# Mutations in a minibinder against a Brevibacterium VapC toxin

The target was the VapC family ribonuclease toxin of a Brevibacterium toxin–antitoxin system.

Target sequence: MKTDELELPDANVLIALFHRGHVHHESAAAWFNEVRRFATTPFTESAFLRLAMNPKIAGTAVGMADARRSLGSLRADSRWAFLEDDSSLVEPTVDLRGLGGYRQVTDYHLLNLIAGHDGWLATFDRKIAASLSQADRSLVRLLE

Starting binder sequence: MFGPFSDAEAEDIFKDMMEVAEEMPENDEDDREFKANARELAERFESADPAERRQLASEFIYLLTSYESR

Here is the predicted structure of the unmutated complex.
Amino acid sequence: MKTDELELPDANVLIALFHRGHVHHESAAAWFNEVRRFATTPFTESAFLRLAMNPKIAGTAVGMADARRSLGSLRADSRWAFLEDDSSLVEPTVDLRGLGGYRQVTDYHLLNLIAGHDGWLATFDRKIAASLSQADRSLVRLLE
Amino acid sequence: MFGPFSDAEAEDIFKDMMEVAEEMPENDEDDREFKANARELAERFESADPAERRQLASEFIYLLTSYESR
């Protein structure tokens, strides 16, 4: 299972990558320097744009043009792939018994999506990793 | 996008920590946890030197980003 398959960073990892003031910036940058293939999907792109433009997160007024430029640089990377949102938790490939509440639905959606593409979710979120069944734990690359 | 926080930016972020801790409504357990964590960061901020203040501000940005991404 050690592979250079597709990695799907969640929105928090993407924010950390572009925000040097983020406590996890160096971890996100290290991941990005080593990753061989990574994806964005409509949800993570939309979430990135929304979060990047939030002045409380960015620390200043960041406009749509600047946010799009950052996202565009990811999409221009030769390792980038676009992952269509083609799965549903109504027909899951991951075990949902660990899903503890409505705020975890998006995380499980992303896990279900990347599982269908033999990839990993890259995240800082130890709670989502801990919630998964033993068989599904390999779907998460937990960044430090 | 952005470099490390200045001392002034850290002070502005401290105001945001206090707003979350004291004014944000509580609708569920995630809100209670966010408020409790923000309160802890704010308390440490008040006694911290400038370098620690910038680090605490960075931790709050992670906390806020995580909360808003859900």

All structures and binding effects described here, however plausible, were computed rather than measured.

## 1. Asp28Asn

Asp28Asn left predicted binding about unchanged, and the starting design remained the parent sequence. In a binder loop, Asp28 had hydrogen-bonded to and rested against target Tyr102 while forming a salt bridge with target Arg103. Neutral asparagine kept only the hydrogen bond. The charge may have been dispensable because binder Asp31 also paired with Arg103.

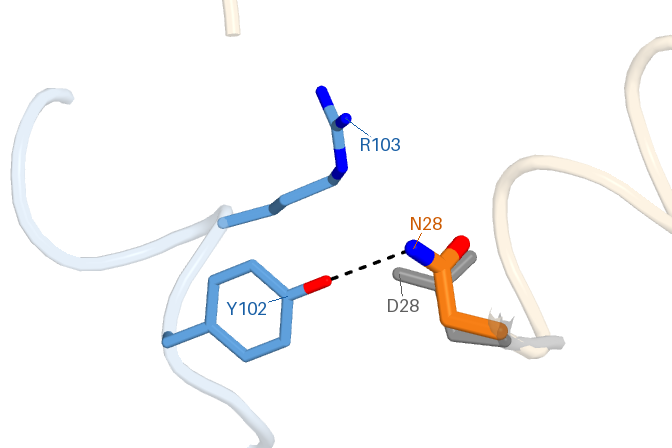
Asp28Asn beside Tyr102 and Arg103, with the old side chain in gray, the new one in orange and target residues in blue. Each close-up shows one of several predicted models, with close polar atoms joined by dashes; only those that persist from model to model count as bonds in the text.

## 2. Arg70Glu

The Arg70Glu variant was predicted to bind more loosely than the parent sequence and was dropped. Both arginine and glutamate at the binder's C-terminus lay against target Arg103. An acid might seem the better partner, but no salt bridge appeared, and the contacts did not explain the decline.

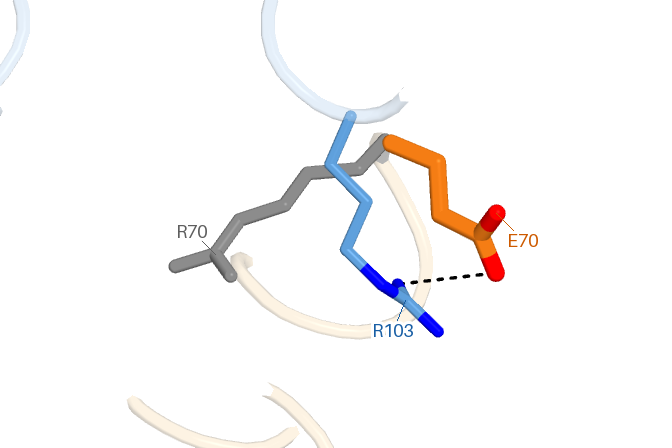
Arg70Glu with target Arg103.

## 3. Phe2Tyr and Tyr67Phe

Together, Phe2Tyr and Tyr67Phe did essentially nothing to predicted binding, and neither was kept. In the binder's N-terminal loop, Tyr2 preserved the backbone hydrogen bonds to target Phe18 and Arg20 and the packing with His19 and Ala58. It lost target Val62 but gained a hydrogen bond to the Ala52 backbone. In helix 3, Phe67 settled against target Arg103, which tyrosine had only grazed, while binder Asp16 stopped packing against target Lys56. These gains and losses may have cancelled.

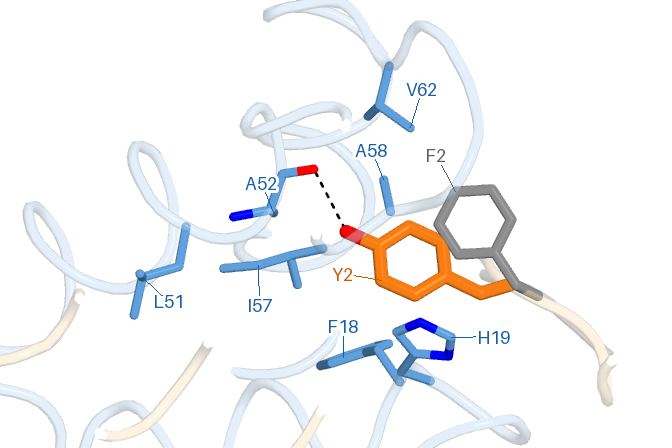
Phe2Tyr among target residues including Phe18, His19, Ala52, Ala58 and Val62.

## 4. Ile61Trp

Ile61Trp yielded a binder predicted to grip the target far less firmly, and it was discarded. Ile61, in helix 3, had made a hydrophobic contact with target Ile57. The variant could not be placed reliably on the target, plausibly because the indole ring needed more room than the site offered.

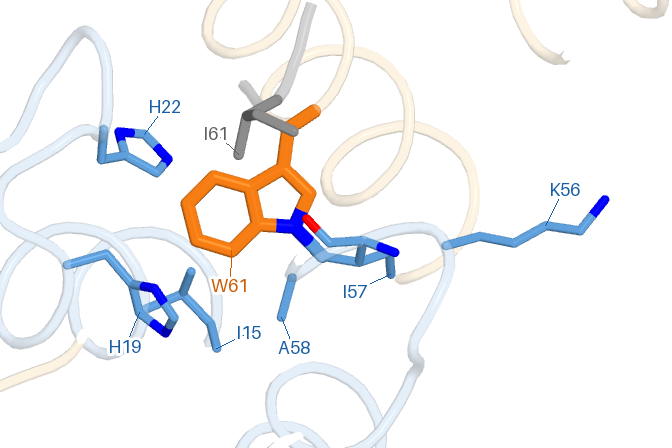
Ile61Trp near target Ile15, His19, His22 and Ile57.

## 5. Glu19Thr and Leu64Ile

With Glu19Thr and Leu64Ile, the binder underperformed the parent sequence in the predictions, so both were dropped. Glu19 in helix 1 had formed a salt bridge with target Lys56, and Leu64 in helix 3 had lain against Lys56 and Ile57. The variant's position was uncertain. Either the lost charge or the β-branched side chains, which suit helices less well, could have been responsible.

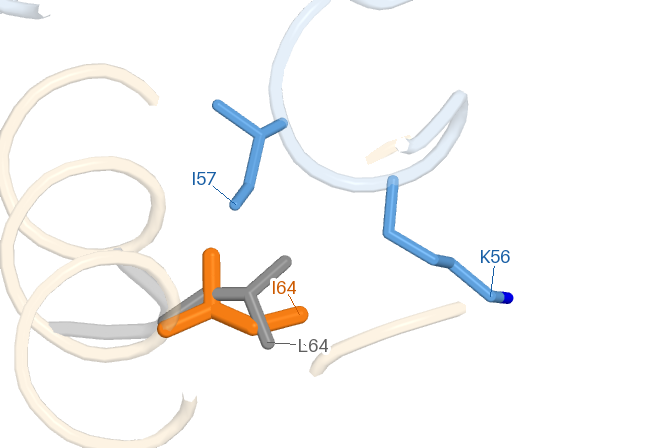
Leu64Ile with target Lys56 and Ile57.

## 6. Tyr67Asp and Ser69Gln

Tyr67Asp with Ser69Gln made for a far worse predicted binder, and the parent sequence was retained. Near the end of helix 3, Tyr67 had only brushed target Arg103, and Ser69 had been similarly peripheral to target Arg50 and Leu51. No dependable binding mode emerged, and such light original contacts did not account for so large a loss.

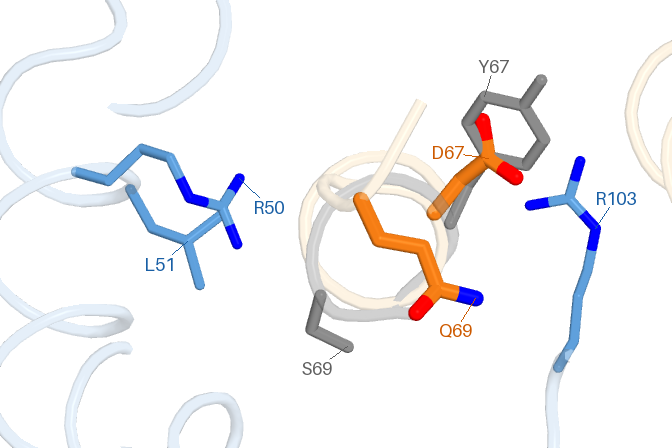
Tyr67Asp and Ser69Gln, laid onto the earlier design's pose, with target Arg50, Leu51 and Arg103.

## 7. Tyr67Glu

Tyr67Glu alone was predicted to bind far more loosely and was not kept. Although glutamate could in principle pair with target Arg103, the model found no convincing arrangement of the complex. Since the variant carrying phenylalanine had been tolerated, the aromatic ring may have mattered, perhaps by supporting the binder's own fold.

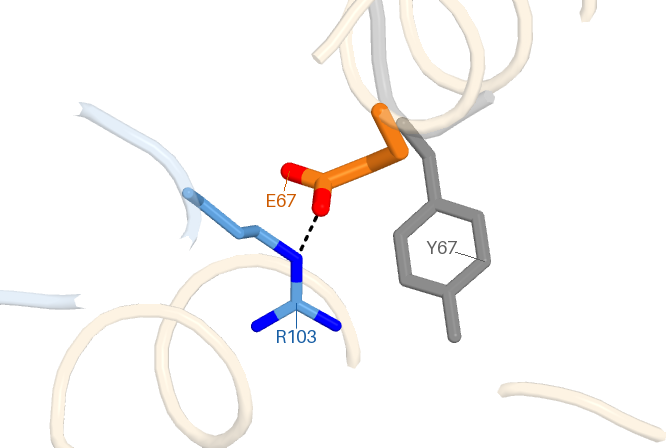
Tyr67Glu beside target Arg103.

## 8. Tyr62Trp

Tyr62Trp reduced predicted binding and was set aside. From helix 3, Tyr62 had reached target Asn12, His22, Val23, His24 and Phe124. With tryptophan, the binder's placement became uncertain, suggesting that this site could not accommodate a larger ring.

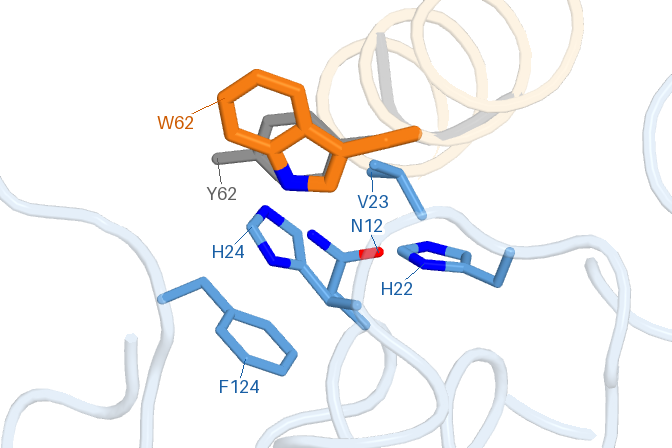
Tyr62Trp among target Asn12, His22, Val23, His24 and Phe124.

## 9. Tyr67Glu and Ser69Phe

Combining Tyr67Glu and Ser69Phe gave a binder expected to hold the target less firmly than the parent sequence, which stayed in place. The original residues had skimmed target Arg103, Arg50 and Leu51, and their replacements gave no trustworthy complex. The decline was smaller than with Tyr67Glu alone, so Phe69 may have compensated in part, though no contact could be identified to explain this.

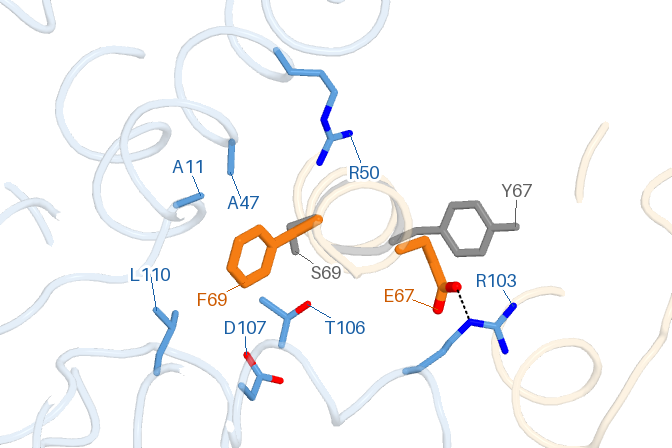
Tyr67Glu and Ser69Phe near target residues including Ala47, Arg50 and Arg103.

## 10. Thr65Ser

The Thr65Ser variant fell short of the parent sequence in predicted binding and was dropped. Thr65, in helix 3, had nestled against target Asn12 and Ile15, whereas the serine variant had no well-defined position. Serine keeps the hydroxyl but lacks the methyl group, so nonpolar packing was probably what this site required.

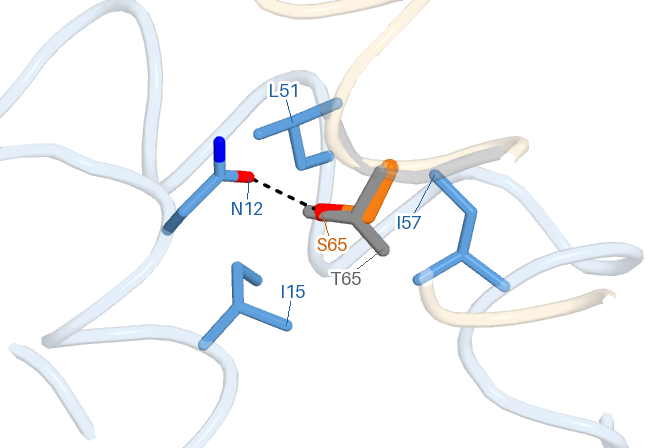
Thr65Ser with target Asn12, Ile15, Leu51 and Ile57.

## 11. Tyr62Gly

Tyr62Gly made for a far better predicted binder, which became the parent sequence. Glycine gave up the ring's broad packing, retaining only a slight touch on target His22 and Val23, and binder Ser66 lost its hydrogen bond to target Asn12. Binder Ile61, however, now reached His22. Together with the tryptophan result, this suggested that a large residue at position 62 obstructed the seating of helix 3, despite its many contacts.

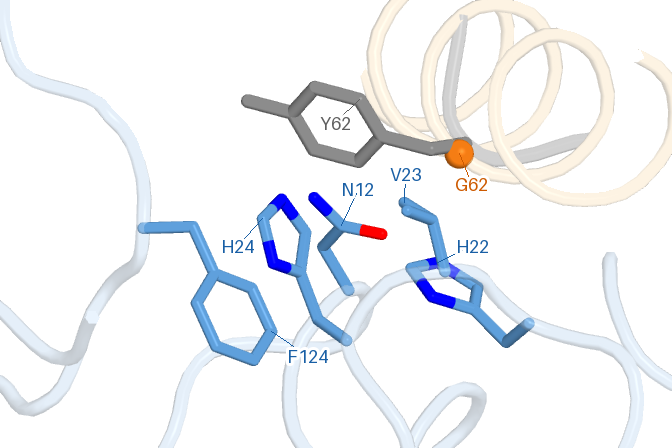
Tyr62Gly with target Asn12, His22, Val23, His24 and Phe124.

## 12. Gly62Trp and Thr65Val

Gly62Trp with Thr65Val was predicted to bind far more loosely than the new parent sequence, and the pair was discarded. Tryptophan restored bulk beside target His22 and Val23, while valine replaced the threonine facing target Asn12 and Ile15. The complex could not be modelled with confidence. Crowding at position 62 would fit the earlier variants, but the effect of valine could not be separated.

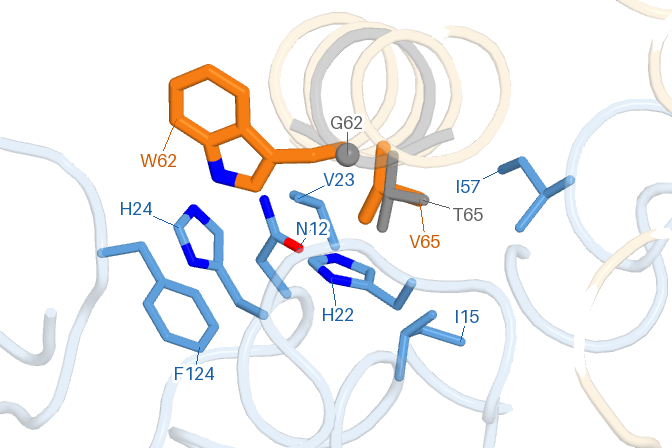
Gly62Trp and Thr65Val near target Asn12, Ile15, His22, Val23 and Phe124.

## 13. Ser58Val and Tyr67Arg

Ser58Val and Tyr67Arg together sharply reduced predicted binding, and neither was carried forward. Ser58, in helix 3, had hydrogen-bonded to the backbone of target Gly21 and engaged Val23 through packing and a backbone hydrogen bond. Valine removed the serine hydroxyl, and arginine replaced an aromatic ring with a positive charge near target Arg103. Either change might explain why no reliable binding position was found.

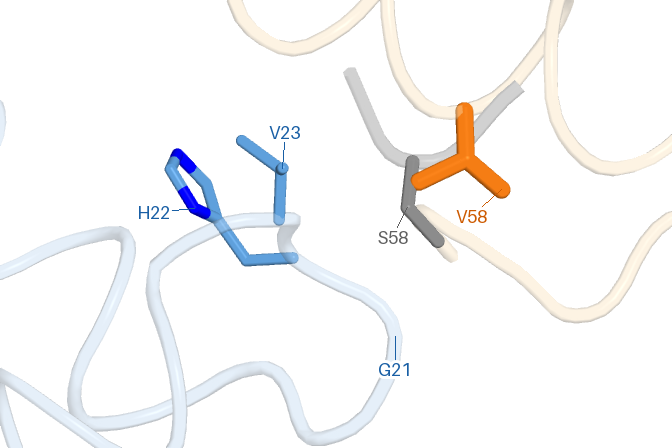
Ser58Val beside target Gly21, His22 and Val23.

## 14. Asp28Ala and Ser58Asn

Asp28Ala with Ser58Asn yielded a far weaker predicted grip, leaving the parent sequence unchanged. Ala28 still touched target Tyr102 but lost the hydrogen bond to it and the salt bridge to Arg103. Asn58 kept the bond to target Gly21 and the packing with Val23, but lost the backbone bond to Val23. Binder Pro4 left target Arg20, and binder Phe5 left His19 and Gly21. New hydrogen bonds from binder Tyr67 to Arg103 apparently did not compensate, and neither mutation could be singled out.

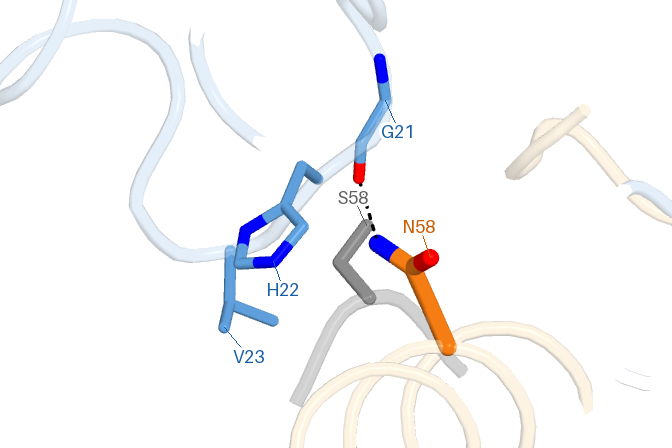
Ser58Asn beside target Gly21, His22 and Val23.

## 15. Asp12Arg

The Asp12Arg variant performed much like the parent sequence in the predictions and was not adopted. Asp12, in helix 1, had no stable contact with the target, and arginine only grazed target Gly59. The position was probably too peripheral for charge reversal to matter.

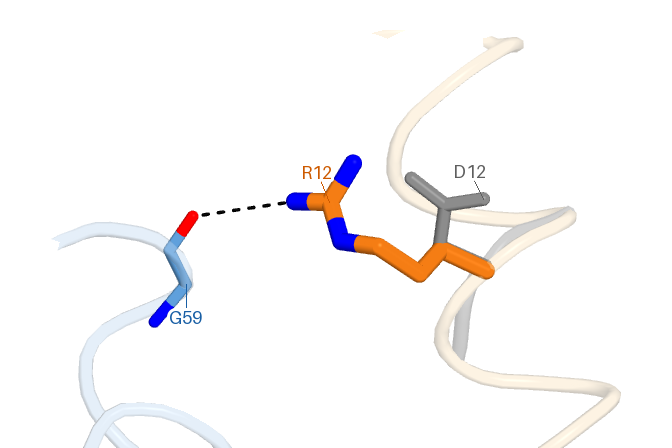
Asp12Arg near target Gly59.

## 16. Phe5Ile and Thr65Val

Phe5Ile with Thr65Val made for a better predicted binder, and both were kept. In the N-terminal loop, Ile5 stayed against target Gly21 but lost His19. Val65 retained target Asn12 and Ile15 and added His22 and Ile57, consistent with a preference for nonpolar packing there. Binder Ser58 lost its hydrogen bond to Gly21, and binder Glu68 no longer rested on Ile57. Neither mutation was tested alone, so the gain could not be assigned, but the earlier decline with Val65 now seemed more attributable to Trp62.

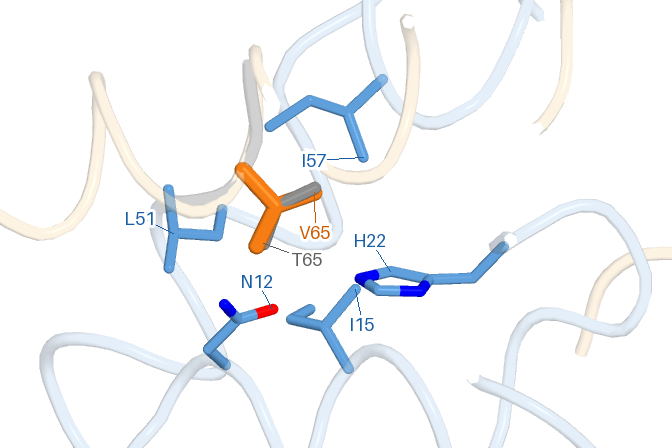
Thr65Val among target Asn12, Ile15, His22, Leu51 and Ile57.

## Final design and target preferences

The best design carried Phe5Ile, Tyr62Gly and Thr65Val. It was predicted to bind far better than the starting design, with a confidently modelled interface.

Final binder sequence: MFGPISDAEAEDIFKDMMEVAEEMPENDEDDREFKANARELAERFESADPAERRQLASEFIGLLVSYESR

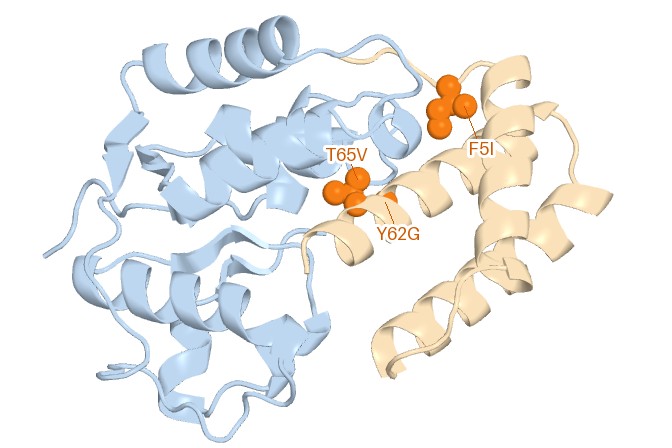
The final complex, with the target in pale blue, the binder in pale orange and side chains differing from the start as orange spheres.

The predictions favored a closely seated helix 3, with glycine at binder position 62 and medium-sized nonpolar residues at 61, 64 and 65 against target Ile15, His22 and Ile57. Ser58 adjoined target Val23, and the binder's Met1 and Phe2 formed backbone hydrogen bonds with the target around Phe18 and Arg20.

Acidic binder residues met the target's basic ones: Glu19 with Lys56, Asp28, Asp30 and Asp31 with Arg103, and Glu33 with Lys127. Position 28 also accepted asparagine, which preserved the hydrogen bond to target Tyr102.

The predictions argued against tryptophan at binder position 61, large rings at 62, serine at 65 and glutamate at 70. They favored an aromatic residue at 67, where every variant carrying a charge fared worse.